Engineer: The target is dynein light chain roadblock.

Target sequence: MSDVEETLKRIQSQKNVAGVIVMDSSGRAIRSTLDDEATQQHCILLHQLCDKSKSVIRELDGSNDLTFLRLRTRKHEIMIAPDKDFLLAVIQNISAQF

Starting nanobody, numbered sequentially: EVQLVESGGGLVQPGGSLTLSCAASGFTLRGYSVAWYRQAPGKKRELVAYINKLDDAKYMDSVKGRFTISRDNAKNSVYLQMNSLRAEDTAVYYCAKQKGGSIYWDEDSFKYWGQGTLVTVSS

Co-folded model of the target and the binder:
């Protein structure tokens, strides 16, 4: 069993976590706990956002790298952690009590 | 037409067990998340348990260790096994499915609801 599956299960078990997506470097979902439509929408948009965010950081400081990106909305928070070969996205519902 | 039909409610003594069923029709459960909610008299509906497409389950704190949510995709059904029942578990239990593409757990994000099945735990 891969380390990715164990990590995804640990994160999904955390309080108020609504979903976890692991994407490859091209933005394709490797593993997702979200319904298929939600997975596709998030992968396309979050991958594009992460790529642009990396470019911004490198243009501001070429010796620096983006390591973490957090989006907070009225309903949820999306946390994005880029890695060399993968991108991890975690969605947490703010108003839920799990 | 999407429908959810709950069954299995009834009267049970404290410490007893019940299994609730939610039969889905008009869509295939595979690939989707389903929740159980409950509503006690005079109270707001509360989210009891949630199962995602990968069968990862979440539970409200007061039912952890006593309730188990599961699904059978071949029977297009979701179940709630309730053990060690307490008087506070008395409620109408509903199964519910989110709007397509939704990831939210607020009550308004669930579009499809069953009619409910009553569980009464007498003390």
């Amino acid at each position: 069993m891969s380390d990715v599956e164990e990590t995804l299960k640990r994160i999904q078990s955390q309080k108020n976590v609504a979903g976890v997506i692991v994407m490859d470097s091209s933005g394709r979902a490797i593993r997702s706990t979200l319904d298929d439509e939600a997975t596709q929408q998030h992968c396309i948009l979050l991958h594009q956002l992460c790529d642009k965010s990396k470019s911004v950081i490198r243009e501001l400081d070429g010796s620096n790298d983006l390591t973490f990106l957090r989006l907070r909305t009225r309903k949820h928070e999306i946390m994005i952690a880029p890695d060399k070969d993968f991108l991890l996205a975690v969605i947490q519902n703010i108003s839920a009590q799990f | 037409e999407v429908q959810l039909v709950e069954s299995g409610g009834g009267l049970v003594q404290p410490g007893g067990s019940l299994t609730l069923s939610c039969a889905a029709s008009g869509f295939t459960l595979r690939g989707y998340s389903v929740a159980w909610y409950r509503q006690a008299p005079g109270k707001k509906r509360e989210l009891v348990a949630y199962i995602n497409k990968l069968d990862d389950a979440k539970y409200m704190d007061s039912v952890k260790g006593r309730f188990t949510i599961s699904r059978d995709n071949a029977k297009n059904s979701v179940y709630l096994q309730m053990n060690s029942l307490r008087a506070e578990d008395t409620a109408v239990y509903y199964c519910a499915k989110q709007k397509g593409g939704s990831i939210y757990w607020d009550e308004d994000s669930f579009k499809y609801w069953g009619q409910g099945t009553l569980v009464t735990v007498s003390s």

Analyst: All structures and binding effects here are predicted, not measured, and may be mistaken.

Engineer: What does changing the binder's serine 33 to arginine do in CDR1?

Analyst: That design underperforms badly in silico, so the starting sequence remains the working design. Ser33 hydrogen-bonds to the target's Asp35 through both side chain and backbone. With arginine, the complex cannot be modelled reliably. Its charge would suit an aspartate, so its size may be the problem.

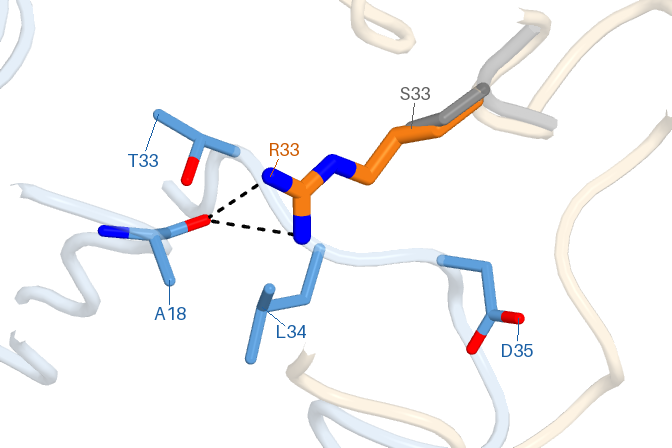
Serine 33 to arginine, with the old side chain gray, the new one orange, and target Ala18, Thr33, Leu34 and Asp35 blue. Here and below, any dashes link polar atoms that lie close in one sampled model; some don't hold up in repeat predictions, and the text doesn't count them.

Engineer: And isoleucine 103 to valine, in CDR3?

Analyst: It is predicted to bind more tightly and becomes the working design. Valine keeps isoleucine's contacts with target Leu34, His42 and Ile91, but loses His76 and a backbone hydrogen bond to Asn93. Binder Lys58 gains a bond to the backbone of target Val17. A smaller hydrophobic side chain may let the nanobody settle better.

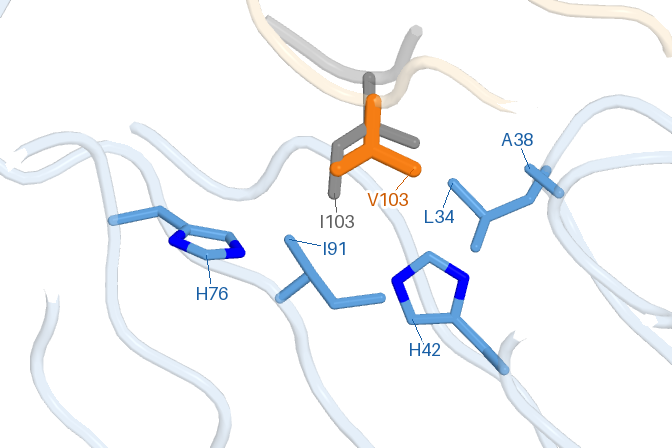
Isoleucine 103 to valine, among target Leu34, Ala38, His42, His76 and Ile91.

Engineer: What about tyrosine 59 to leucine, in CDR2?

Analyst: Predicted binding is about the same, and tyrosine stays. Either residue only grazes target Phe98, so this side chain probably contributes little.

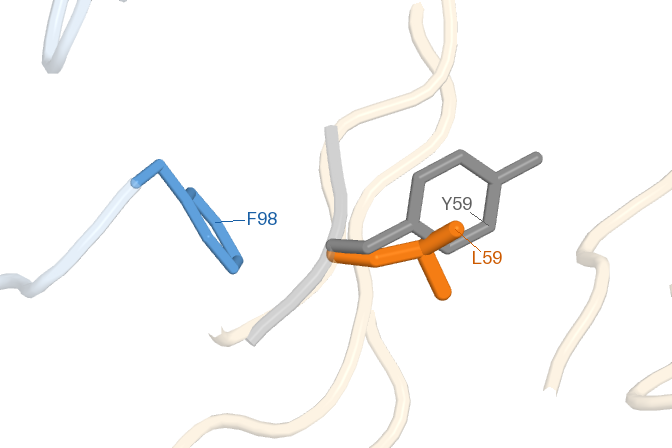
Tyrosine 59 to leucine, near target Phe98.

Engineer: How does valine 103 to phenylalanine fare?

Analyst: It underperforms the working design in silico. Phenylalanine keeps valine's contacts, adds target Ala18 and His76, and makes the backbone bond to Asn93. However, binder Tyr32 and Ser33 lose target Asp35, which bonds to binder Gly101 instead. The larger ring may shift the neighboring loops, so extra local contact need not help.

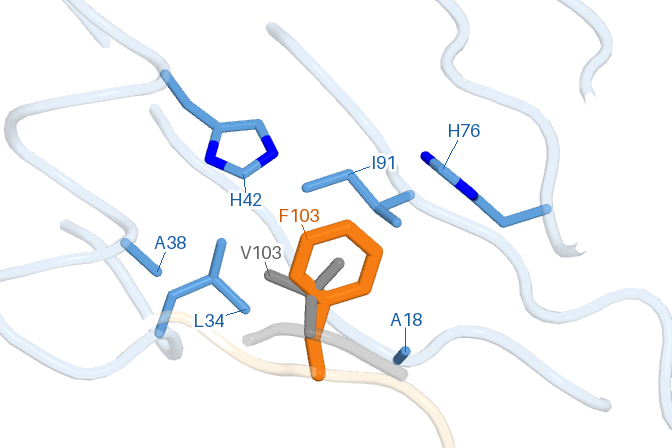
Valine 103 to phenylalanine, among target Ala18, Leu34, His42, His76 and Ile91.

Engineer: Next door, serine 102 to tyrosine?

Analyst: The predicted effect is strongly negative, so serine stays. Both residues merely brush target Ala38, but binder Tyr32 and Ser33 lose their hold on target Asp35. Position 102 may act indirectly, through the shape of CDR3.

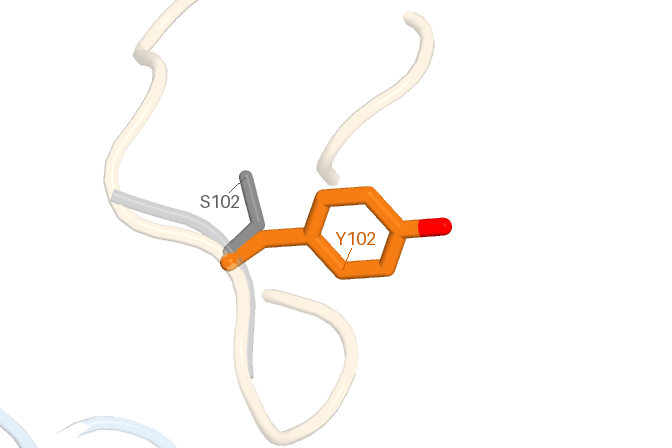
Serine 102 to tyrosine in the binder.

Engineer: What about tyrosine 32 to tryptophan together with serine 33 to tyrosine?

Analyst: The design is predicted to bind far more weakly and is dropped. Both original CDR1 residues contact target Asp35, and the larger pair yields no dependable arrangement on the target. Crowding at 33 would fit the arginine result, but the substitutions cannot be separated.

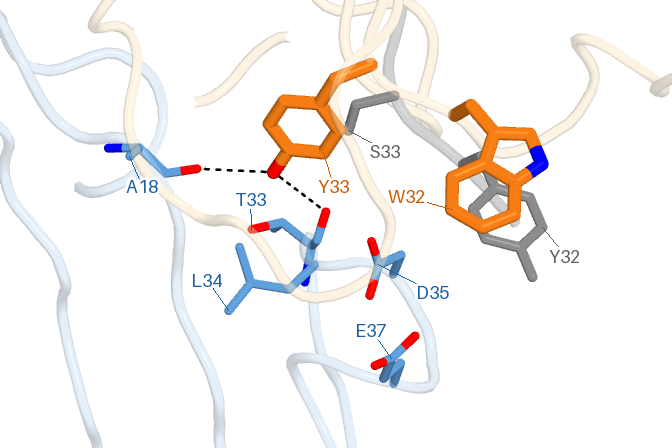
Tyrosine 32 to tryptophan and serine 33 to tyrosine, near target Thr33, Leu34, Asp35 and Glu37.

Engineer: And lysine 58 to valine in CDR2, with glycine 101 to tyrosine in CDR3?

Analyst: This underperforms by a wide margin in silico, and neither is kept. Valine still touches target Phe98 but cannot replace lysine's hydrogen bonds to the backbone of Gln12, Gln14 and Val17. Binder Tyr50 also loses Phe98. Tyr101 rests against target Gln41, which glycine only skims, and CDR3 gains contacts with target Lys75, His76 and Asn93. Losing the lysine plausibly outweighs those gains, though either substitution could be responsible.

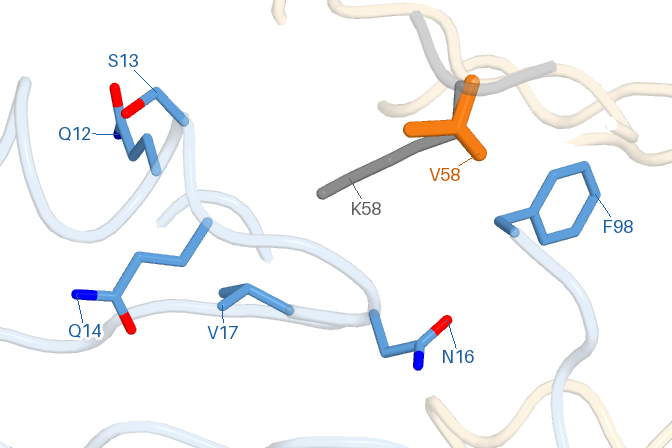
Lysine 58 to valine, near target Gln12, Gln14, Val17 and Phe98.

Engineer: What does asparagine 52 to serine do in CDR2?

Analyst: Its predicted effect is neutral, so asparagine stays. Both barely reach target Thr33. Binder Leu54 gains target Arg31 and Ser32, while binder Val103 loses target His42 and binder Asp106 loses a salt bridge to target Lys75. These shifts may cancel.

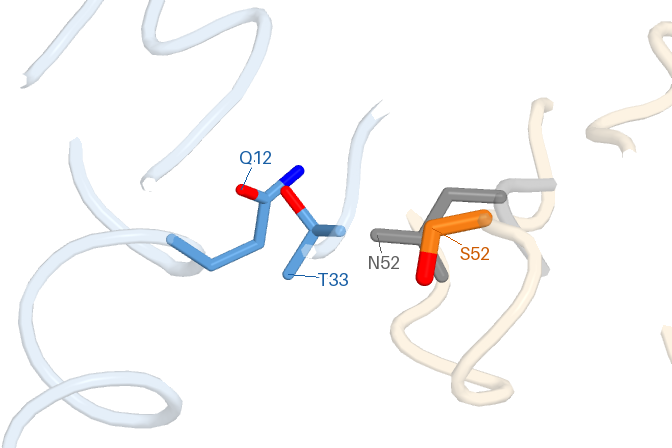
Asparagine 52 to serine, near target Gln12 and Thr33.

Engineer: How about glycine 100 to proline with tyrosine 104 to phenylalanine, both in CDR3?

Analyst: The pair outperforms the working design in silico, and both carry forward. Proline, like glycine, hardly touches target Glu37, and phenylalanine lies against target Lys75 and His76 as tyrosine does. Binder Tyr32 now packs against and hydrogen-bonds to Glu37, and binder Leu54 gains target Arg31, although CDR3 loses packing at target His42 and Asn93 and the Lys75 salt bridge. Proline may stiffen the loop, but neither substitution can be credited alone.

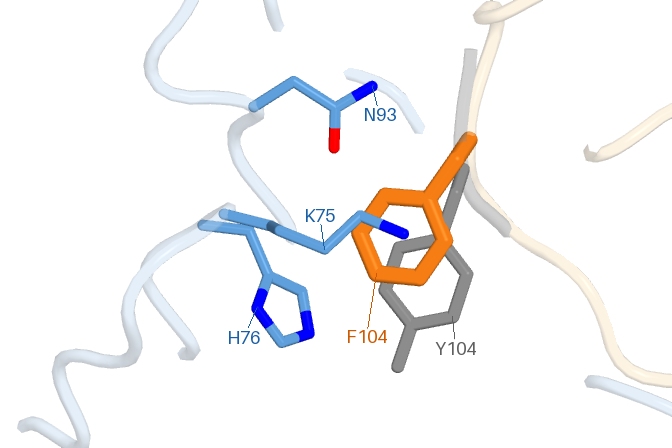
Tyrosine 104 to phenylalanine, beside target Lys75, His76 and Asn93.

Engineer: And serine 109 to aspartate, further along CDR3?

Analyst: It performs about equally in silico and is not adopted. Serine has no lasting target contact, whereas aspartate forms a salt bridge with target Lys75. The attraction may only repay the cost of pulling water away from the charges.

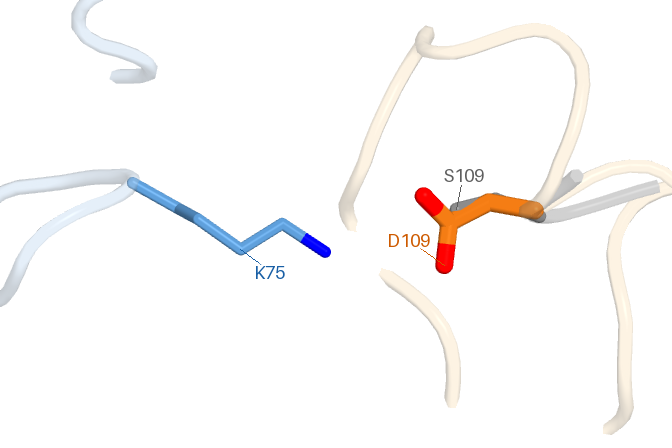
Serine 109 to aspartate, beside target Lys75.

Engineer: What about glycine 31 to asparagine in CDR1, plus glutamine 98 to histidine in CDR3?

Analyst: The predicted effect is negative, so both are dropped. Gly31 makes a backbone-to-backbone hydrogen bond with target Asp36, which asparagine trades for simple packing. Binder position 98 only grazes target Asp35 either way. Glycine's flexibility may permit that bond, but histidine could share the blame.

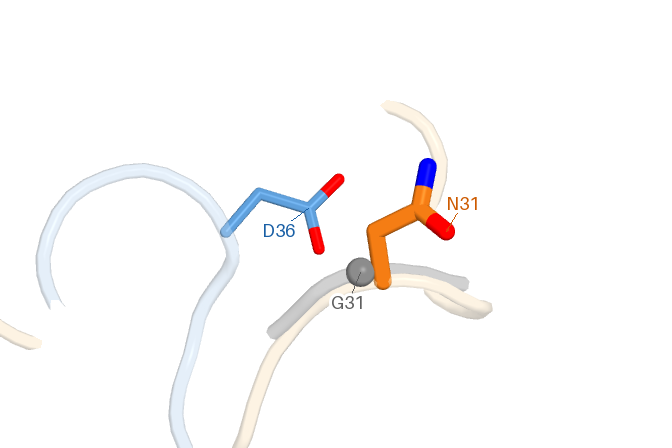
Glycine 31 to asparagine, beside target Asp36.

Engineer: How does serine 102 to alanine do?

Analyst: It is predicted to bind much more weakly, and serine stays. The faint contact with target Ala38 is unchanged, but binder Val103 loses its backbone bond to target Asn93, which the working design has regained. Binder Phe104 trades target Lys75 for Ile91, and binder Trp105 loses target Asn16. Serine's hydroxyl may help hold the loop in shape.

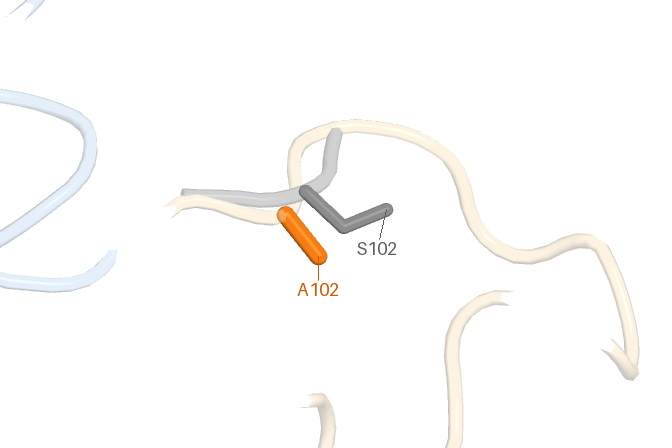
Serine 102 to alanine in the binder.

Engineer: And serine 33 to alanine?

Analyst: The predicted effect is positive, making this the working design. Alanine gives up serine's bonds to target Asp35 and has no stable contact, while binder Gly31 loses its bond to target Asp36. In exchange, the backbone of binder Gly101 bonds to Asp35, and binder Pro100 and Trp105 pack against target Glu37 and Asn93, respectively. A small residue that releases Asp35 may let CDR3 fit more closely.

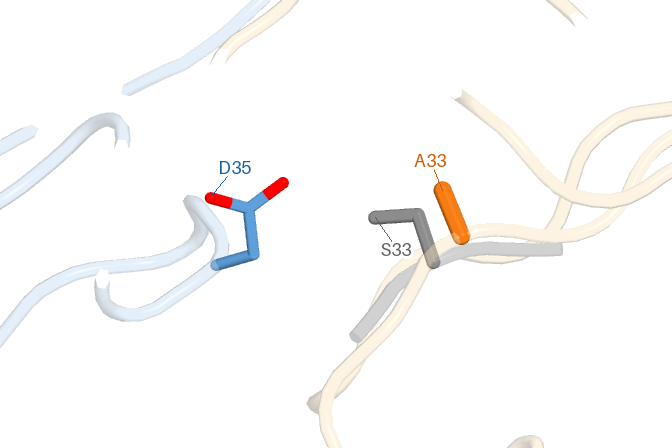
Serine 33 to alanine, near target Asp35.

Engineer: What does tryptophan 105 to isoleucine do in CDR3?

Analyst: It underperforms in silico, so tryptophan stays. The broad ring covers target Asn16, Val17, Ala18, Asn93 and Phe98, while isoleucine reaches only Ala96. Binder Met60 picks up Phe98, but target Glu37 loses its bond to binder Tyr32 and its packing with Pro100. Hydrophobicity apparently cannot replace the ring's reach.

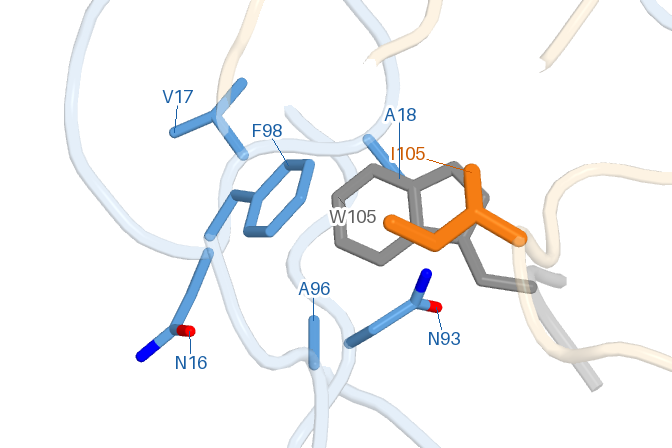
Tryptophan 105 to isoleucine, among target Asn16, Val17, Ala18, Asn93, Ala96 and Phe98.

Engineer: And lysine 58 to glycine with tyrosine 59 to phenylalanine?

Analyst: That design is predicted to bind far more weakly and is set aside. Glycine loses the bonds to the target backbone at Gln12, Gln14 and Val17 and scarcely meets Phe98. Binder Pro100 also loses target Glu37. Position 59 stays peripheral and tolerates leucine in an earlier design, so the missing lysine is the likelier cause.

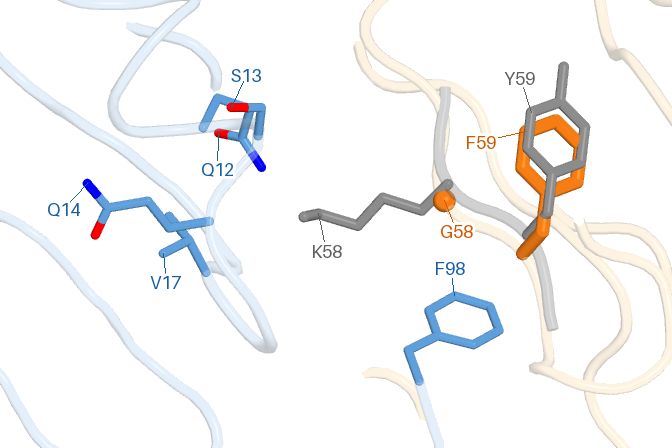
Lysine 58 to glycine and tyrosine 59 to phenylalanine, near target Gln12, Gln14, Val17 and Phe98.

Engineer: What about serine 102 to asparagine?

Analyst: Predicted binding is essentially unchanged, and serine stays. Both residues just skim target Asp35. Given the alanine and tyrosine results, the loop seems to prefer something compact and polar here.

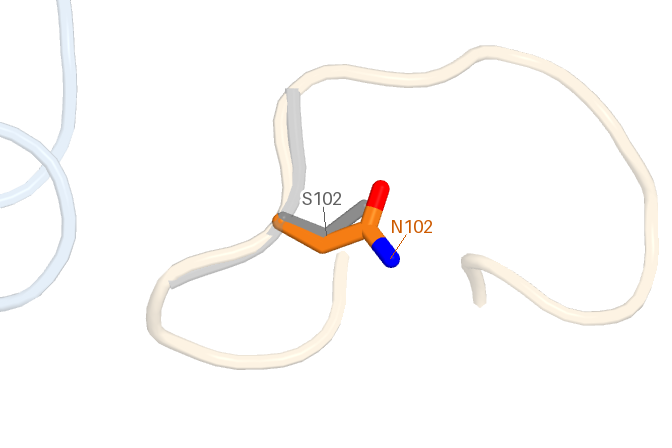
Serine 102 to asparagine in the binder.

Engineer: Which design comes out best?

Analyst: The one combining serine 33 to alanine, glycine 100 to proline, isoleucine 103 to valine and tyrosine 104 to phenylalanine. It far outperforms the start in silico, with a confidently modelled interface.

Its sequence: EVQLVESGGGLVQPGGSLTLSCAASGFTLRGYAVAWYRQAPGKKRELVAYINKLDDAKYMDSVKGRFTISRDNAKNSVYLQMNSLRAEDTAVYYCAKQKPGSVFWDEDSFKYWGQGTLVTVSS

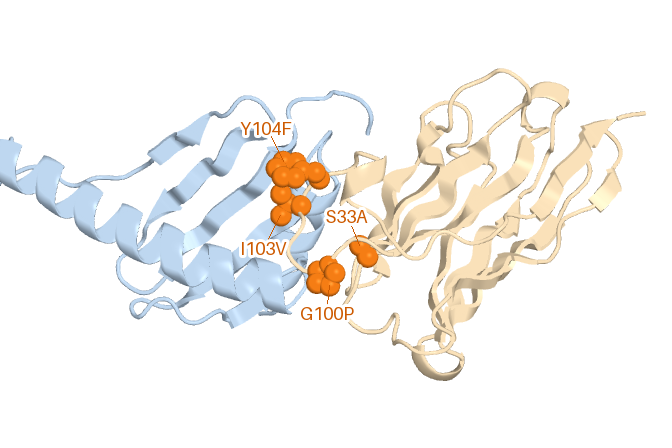
The final complex, with the target pale blue, the binder pale orange and the substituted side chains as orange spheres.

Engineer: So what does this target want from a binder?

Analyst: The predictions favor a hydrophobic stretch in CDR3: compact Val103 on target Leu34 and Ile91, an aromatic at 104 on target Lys75 and His76, and broad Trp105 across target Asn16 to Ala18, Asn93 and Phe98. In CDR2, they favor Lys58, whose long side chain can offer hydrogen bonds to the target's backbone oxygens.

Binder Tyr32 and Pro100 engage target Glu37, and binder Gly101 holds target Asp35. Binder Lys53 pairs with target Asp36, and binder Leu47 and Tyr50 meet target Phe98, though no substitution tests these three.

Behind those contacts, the predictions favor alanine at binder position 33 and a small polar residue at 102. They argue against bulk at 33, 102 or 103, against shrinking Lys58 or Trp105, and against assuming that an added contact or salt bridge improves the whole interface.